Side-chain replacements in a minibinder against nitroreductase

The target is a nitroreductase from Actinomycetes, with this sequence: MSELDRWTKMFNAFVGRLARAGISVTGARELETIGRKSGQPRTTPVNLMKVDGQPYLVAPRGQTDWVRNVRKNPEVKLRLGRRVETYTAVEVHGDAAVPVMRYYLKKWFWEVGAFFPEGVRAKSTDAEIAGIIPAHPVFKLQPSSPVE

The starting minibinder has this sequence: MSLKELIKKFARLMVEKPDEAADYVIEKAEDPEYYDLLRSIYEAFLEFKEEYEDEDLSDEDYLDIFAEYLFERFPGEFEELLEDFDD

Co-folded model of the target and the binder:
């Protein structure tokens, strides 16, 4: 094990303390969805990821309440402090989600690895990564309307 | 103390006492502009790790190289962030 693996753990602690103070270095945002039964706003923390300039969300825990809400009503808001951006979330399936999931695992496995018991990593094959997509939904975020 | 030496001192703090490093940043980082720097530092570390992890160097040697890595990429940003650090 390299000394830099130990440093990674220390960076995780550094980032975690910043996140508790509301300072996101990993892309954390407050996601607002519309509750599928109540119709009321619901919020949850998520990591916003950009791949080739496009924003995505990955649900490491699977089909949680926010995933079910988004599947029913795809309009979502992402908040960082006072900044609010509105998107339409479009679920990405199969092979199209593989590059996104690979990048997600590369960047955030140190934080979310406990939610990936399948043993799949960023360097796993395309087929192995594709196999876990149903358990870890991927959404592309598209702008809902121009913002001025 | 030179900016490079301050960066090395801060990098050492991040890897040895991350809560203390974070507390310093929290006092400075009311401004969203620091979020971009902090993200860039994190990404720079991941790139540095990928490039250098096979070198099997001492902590001190890694700190020297990593501090230079940060200095080359973000000198102005670190000058602002670390303005009060050596106190």

All structures and binding effects described here are computed predictions rather than experimental measurements.

1. According to the structural model, the combination of p.Pro18Ile, p.Ala22Ser and p.Glu50Arg decreases binding. In the starting binder, Pro18 and Ala22 lie against a target helix, both touching its Phe14, while Glu50 only grazes target Lys106. The mutant cannot be placed reliably, so its contacts offer no explanation. The starting design remains the reference, the best design so far, on which the next mutant is built.

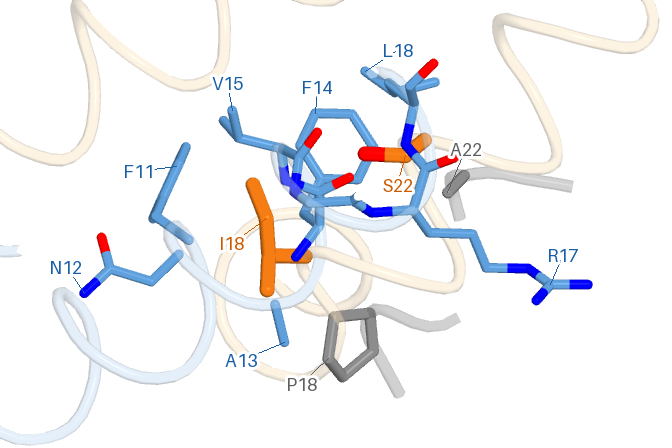
Replacements p.Pro18Ile and p.Ala22Ser are overlaid on the earlier pose near target Phe14, Arg17 and Leu18, with old side chains gray, new ones orange and target residues blue. The close-ups each come from a single predicted structure, whose polar contacts are dashed; a bond that most other predictions lack is treated as absent in the text.

2. The pair under evaluation is p.Arg39Glu with p.Glu43Asp, and the result is a tighter predicted binder than the reference. Binder Arg39 sits near the like charges of target Arg29 and Lys107. Glu39 instead forms a salt bridge with that arginine and rests against target Val25 and Gly27, while Asp43 keeps the existing bridge to the lysine. Turning repulsion into attraction is a plausible cause, although neither replacement is tested alone. Both are carried forward.

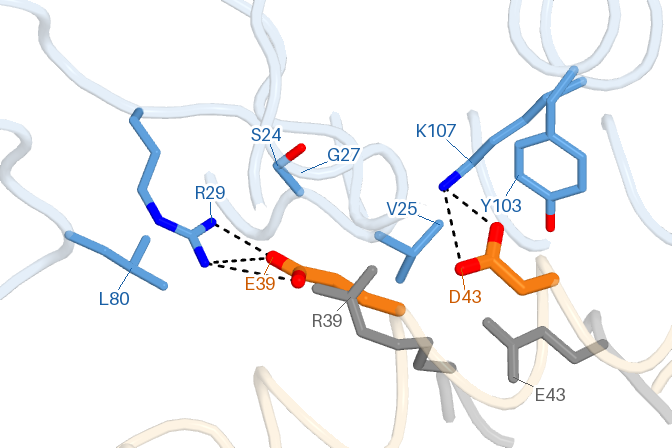
Replacements p.Arg39Glu and p.Glu43Asp are shown with target Val25, Gly27, Arg29 and Lys107.

3. If p.Val15Ile and p.Glu30Lys are applied, binding is expected to stay roughly flat. The larger Ile15 keeps target Trp7 and also reaches Phe11, whereas Lys30 gives up a marginal contact with target Arg82. An added hydrophobic contact does not guarantee a better design, and the reference stands.

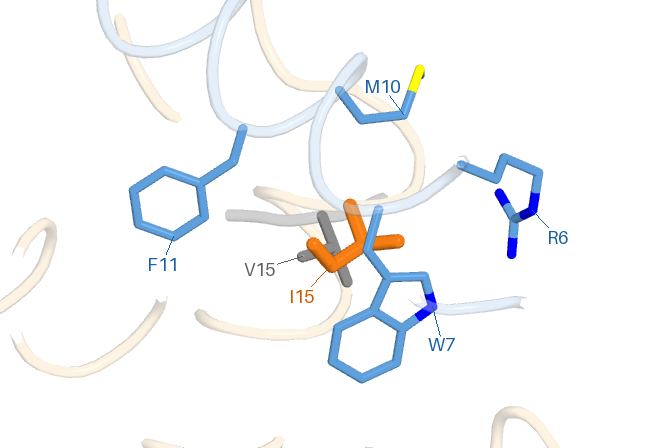
Replacement p.Val15Ile is shown with target Trp7, Met10 and Phe11.

4. When p.Glu16Lys, p.Ala29Leu and p.Glu39Met are applied, modelled binding weakens. In the reference, binder Glu16 brushes target Met10, Ala29 meets target Ile23, and Glu39 pairs with target Arg29. Methionine cannot form that salt bridge, which may matter, but the mutant has no dependable pose to check. The reference is kept.

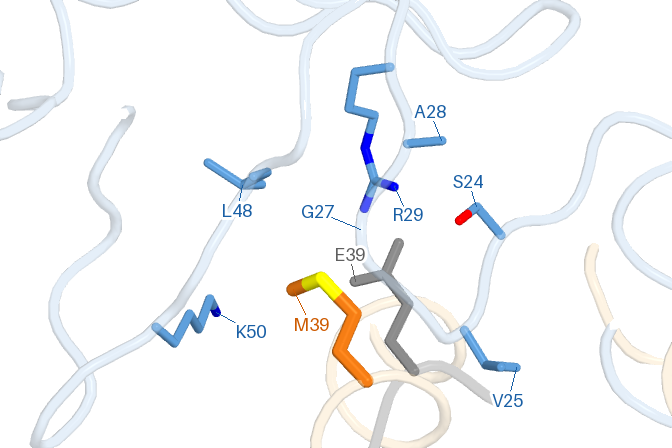
Replacement p.Glu39Met appears beside target Val25, Gly27 and Arg29.

5. The mutant with p.Pro18Leu and p.Leu46Glu gives a large loss of predicted affinity. Binder Pro18 normally fits against target Met10, Ala13 and Phe14, and Leu46 lies along target Lys107. Extra bulk at one site or lost hydrophobic packing at the other could be responsible, but the new binding geometry is uncertain. Neither replacement is retained.

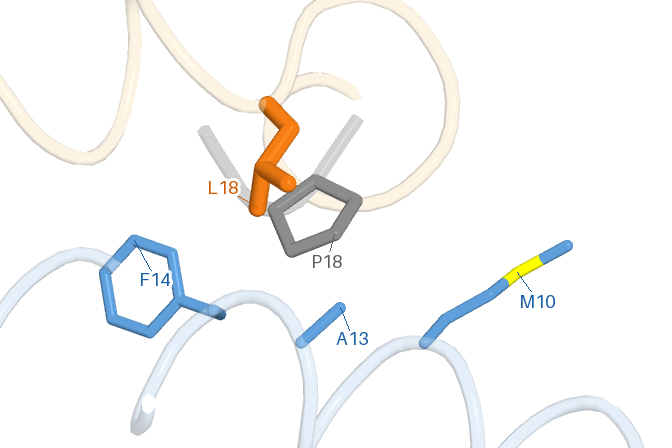
Replacement p.Pro18Leu is shown with target Met10, Ala13 and Phe14.

6. Against the target, p.Ile26Leu, p.Asp59Lys and p.Tyr62Trp make for a worse predicted binder. In the reference, Ile26 touches target Leu18, Ala21 and Ile23, Asp59 bonds to target Arg6 and Trp7, and Tyr62 covers target Glu3, Leu4 and Trp7. With all three sites altered and no trustworthy pose, the cause stays open. The reference is unchanged.

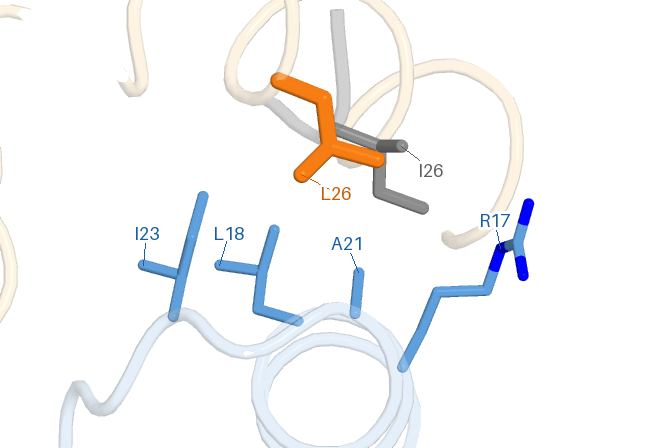
Replacement p.Ile26Leu appears beside target Leu18, Ala21 and Ile23.

7. According to the structural model, p.Asp86Lys leaves binding essentially unaffected. This binder loop position makes no lasting contact with the target with either charge, which probably explains its tolerance. Small contact shifts elsewhere have no clear net effect, and the replacement is not adopted.

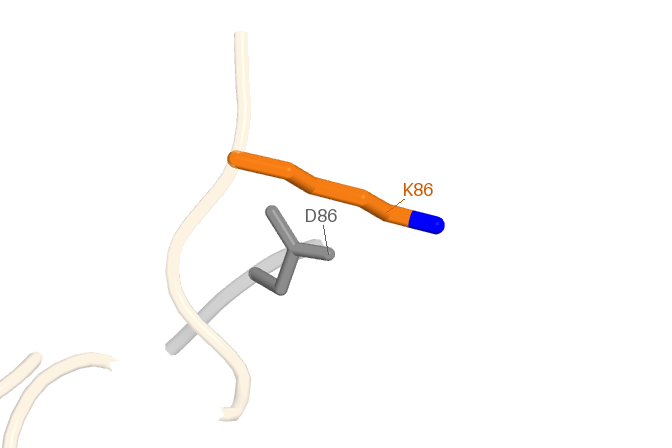
Replacement p.Asp86Lys is shown with no target residue near enough to draw.

8. The set under evaluation is p.Tyr35Ile, p.Glu47Asp and p.Asp59Ser, and the mutant is predicted to bind far more tightly than the reference. Ile35 keeps target Leu80 but releases Ile23, and Asp47 gains a salt bridge to target Lys106. Ser59 gives up the bridge to target Arg6, keeps the hydrogen bond to target Trp7, and turns a repulsion from target Glu3 into another hydrogen bond. Binder Asp36 also pairs with target Arg29. Better charge matching may explain the gain, though no single replacement can claim it. All three enter the reference.

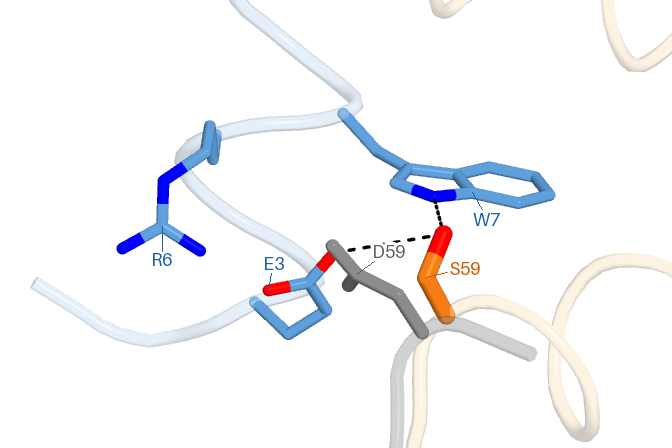
Replacement p.Asp59Ser is shown with target Glu3, Arg6 and Trp7.

9. If p.Val15Leu, p.Glu39Phe and p.Tyr62Ile are applied, binding is expected to drop sharply. Binder Leu15 and Ile62 keep their predecessors' partners. Phe39 reaches further, to target Thr26, Leu48 and Met49, but forfeits the salt bridge to target Arg29 and a hydrogen bond to the target backbone at Gly27. Broader packing may be a poor substitute for these polar bonds. The reference stands.

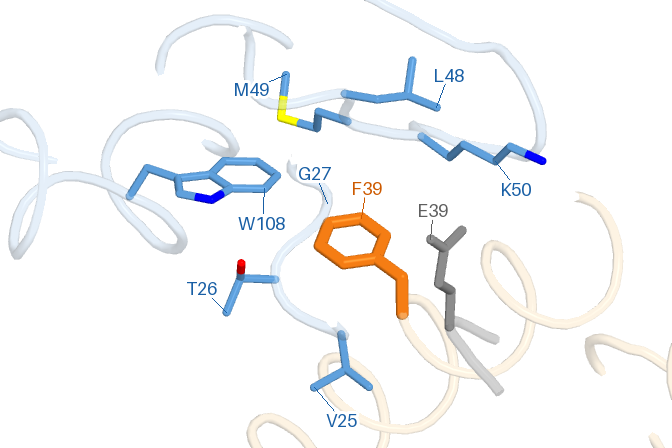
Replacement p.Glu39Phe appears among target Val25, Thr26, Gly27, Leu48 and Met49.

10. When p.Ser40Asp is applied, modelled binding strengthens. Binder Ser40 has no stable partner on the target, whereas Asp40 forms a salt bridge with target Lys50. Because the replacement comes alone, the gain belongs to it, most likely through this added charge pair. The mutant becomes the reference.

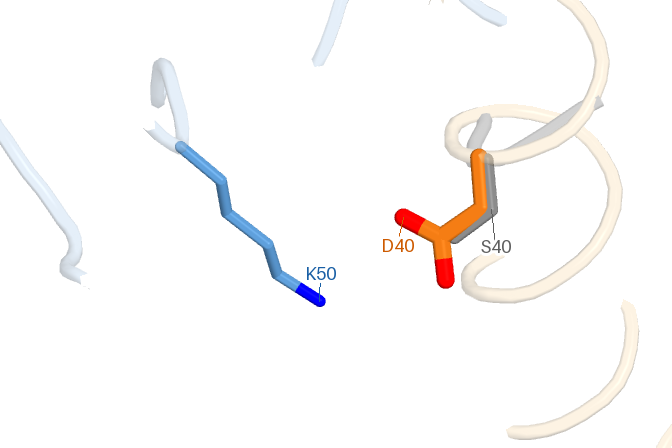
Replacement p.Ser40Asp is shown with target Lys50.

11. The mutant with p.Glu39Tyr and p.Ser59Asp gives a large loss of predicted affinity. Tyr39 makes hydrogen bonds to target Lys107 and the backbone of target Leu48, but the bridge to target Arg29 disappears, as does that from binder Asp40 to target Lys50. Asp59 recovers a bridge to target Arg6 along with the repulsion from Glu3. Poorer charge pairing seems to outweigh the new bonds, and both replacements are dropped.

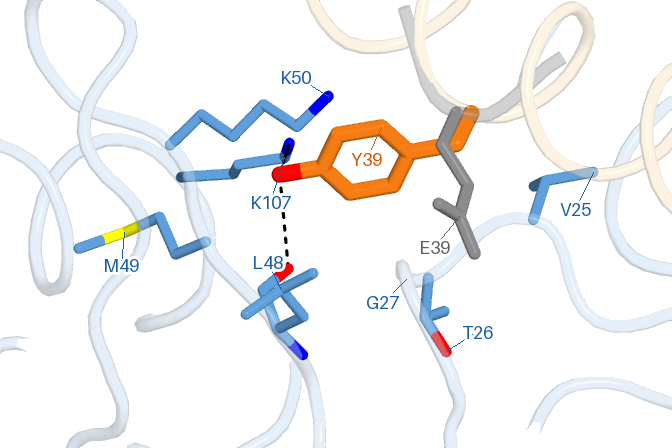
Replacement p.Glu39Tyr appears among target Val25, Gly27, Leu48 and Lys107.

12. Against the target, p.Leu38Val, p.Glu39Asp and p.Phe48Met make for a far worse predicted binder. Val38 adds target Val25, and Met48 loses target Leu4. Asp39 keeps the negative charge but, one methylene shorter, no longer bonds to target Arg29 or Gly27. Binder Asp40 also cedes target Lys50 to binder Asp36. Reach may therefore matter as well as charge at position 39, although the other replacements could contribute. The reference is kept.

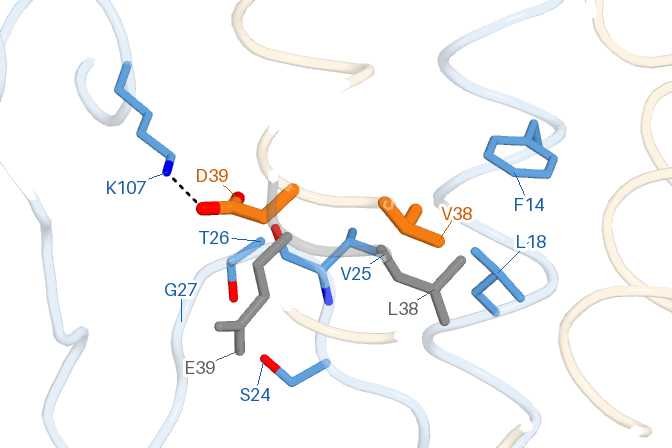
Replacements p.Glu39Asp and p.Leu38Val are shown with target Leu18, Val25 and Gly27.

13. According to the structural model, p.Met14Trp, p.Ile26Val and p.Tyr62Phe together decrease binding. Binder Trp14 and Phe62 touch the same partners as before, but the smaller Val26 withdraws from target Arg17 and Leu18. Binder Leu38 also loses target Leu18, and Phe48 loses target Leu4 and Trp7. Thinner hydrophobic packing is a reasonable explanation, and the reference is unchanged.

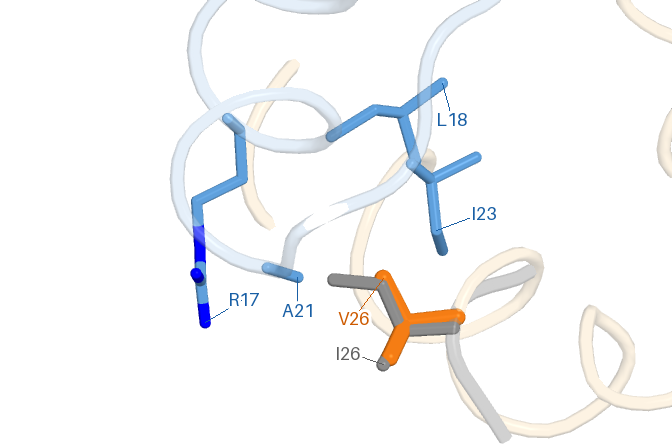
Replacement p.Ile26Val appears beside target Arg17, Leu18, Ala21 and Ile23.

14. The set under evaluation is p.Met14Ser, p.Ala22Val and p.Leu57Lys, and the result is a looser predicted binder than the reference. Small, polar Ser14 keeps target Phe14 but loses Phe11. Binder Val22 retains its partners, and Lys57 remains peripheral. Nearby contacts shift, with binder Pro18 leaving target Met10 and Ala13 for Arg17, and Val15 leaving target Trp7. Reduced cover of the target's aromatic rings may be the cost. None of the three is retained.

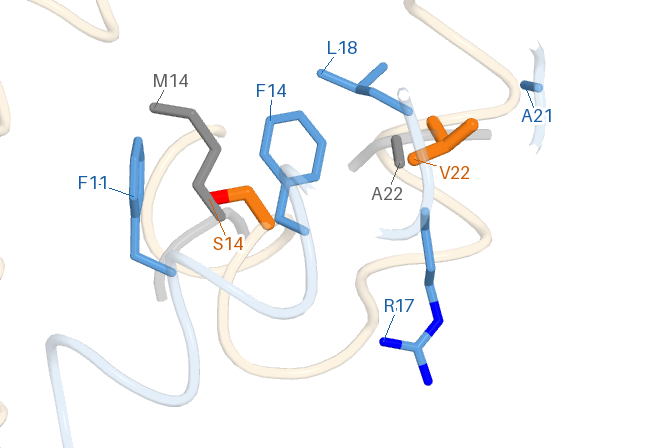
Replacements p.Ala22Val and p.Met14Ser are shown with target Phe11, Phe14, Arg17 and Leu18.

15. If p.Ile26Tyr, p.Glu50Phe and p.Phe66Trp are applied, binding is expected to go up. Tyr26 keeps only target Ala21 and Ile23, Phe50 lies against target Lys106 without the former salt bridge, and Trp66 stays on target Trp7. These contacts alone do not explain the gain. The fit may improve elsewhere, since binder Asp19, Leu38 and Tyr42 pick up target Arg17, Val25 and Thr26, respectively. All three replacements are carried forward.

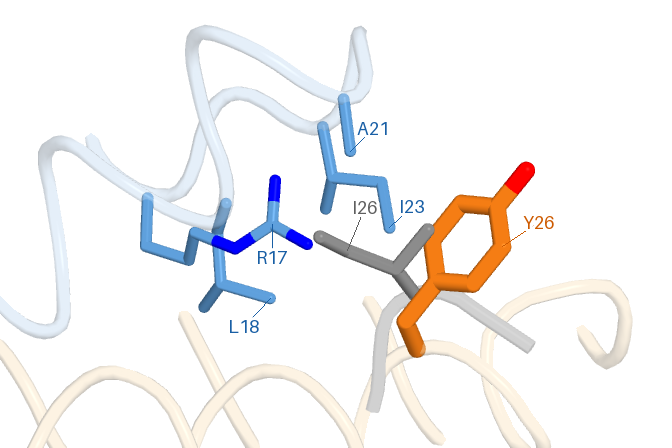
Replacement p.Ile26Tyr is shown with target Arg17, Leu18, Ala21 and Ile23.

16. When p.Phe50Glu and p.Trp66Phe are applied, modelled binding weakens. Glu50 regains its bridge to target Lys106 and Phe66 still meets target Trp7, while binder Ser59 loses a hydrogen bond to target Arg6. This double reversion leaves Tyr26 in place, so at least one of Phe50 and Trp66 appears to help, perhaps through a larger nonpolar surface. The reference keeps both.

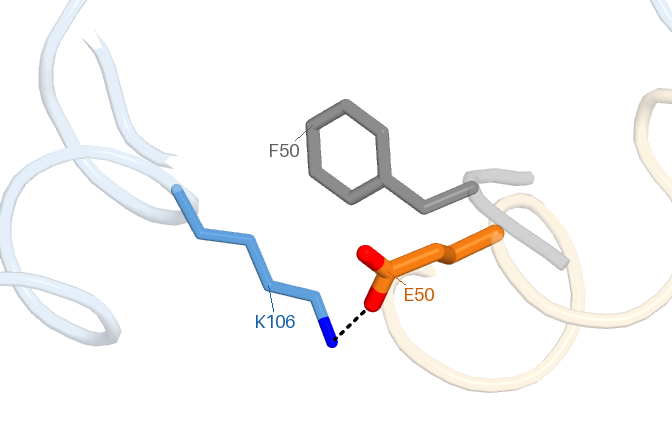
Replacement p.Phe50Glu appears beside target Lys106.

17. The mutant with p.Val15Ile, p.Tyr26Ile and p.Lys49Glu gives a loss of predicted affinity. Ile15 adds target Met10, Ile26 regains target Arg17 and Leu18, and Glu49 adds a hydrogen bond to target Thr8, while binder Asp19 leaves target Arg17. These changes, mostly additions, do not account for the result, and the effect of position 26 is not isolated. The reference stands.

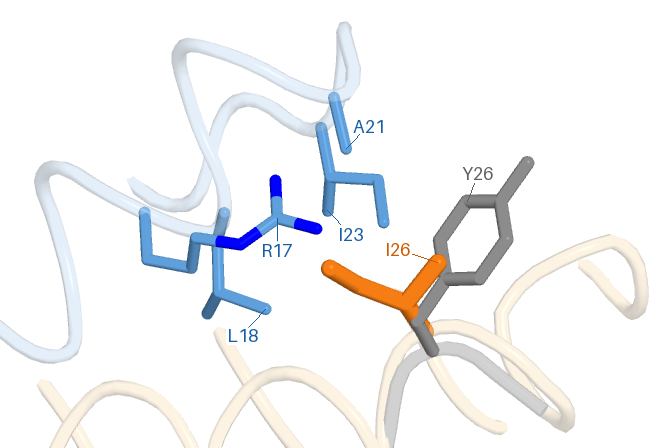
Replacement p.Tyr26Ile is shown with target Arg17, Leu18, Ala21 and Ile23.

The best design overall is mutant 15, which also inherits the replacements of mutants 2, 8 and 10. Its interface is modelled with confidence, and it is predicted to bind far better than the starting design.

Its sequence is: MSLKELIKKFARLMVEKPDEAADYVYEKAEDPEYIDLLEDIYDAFLDFKFEYEDEDLSSEDYLDIWAEYLFERFPGEFEELLEDFDD

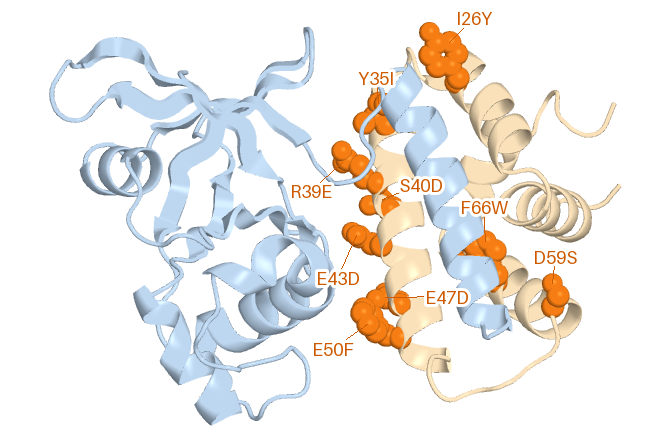
The whole final complex is shown with the target pale blue, the binder pale orange and the side chains that differ from the start as orange spheres.

For this target, the predictions favor a nonpolar binder face over target Trp7, Phe11, Phe14 and Leu18. Binder Met14, Pro18, Ala22, Val25, Tyr42, Phe45, Phe48 and Tyr62 supply much of it. Mutants that alter positions 14, 18, 22, 48 or 62 all fare worse, though always with other replacements present. Aromatic Tyr26, Phe50 and Trp66 on the binder are favored as a group.

Beside that face, the predictions favor acidic side chains on the binder's third helix: Glu39 for target Arg29, Asp40 for target Lys50, Asp43 for target Lys107 and Asp47 for target Lys106. Only the benefit of Asp40 is shown in isolation. At binder position 59, the better designs carry a small, neutral serine, which can form hydrogen bonds to target Glu3, Arg6 and Trp7 without repelling any of them.

The models argue against placing like charges face to face, shrinking the side chains that cover the target's hydrophobic helix, or exchanging binder Glu39 for a shorter, nonpolar or aromatic residue. They favor a side chain of suitable charge and reach over one that merely touches more of the target.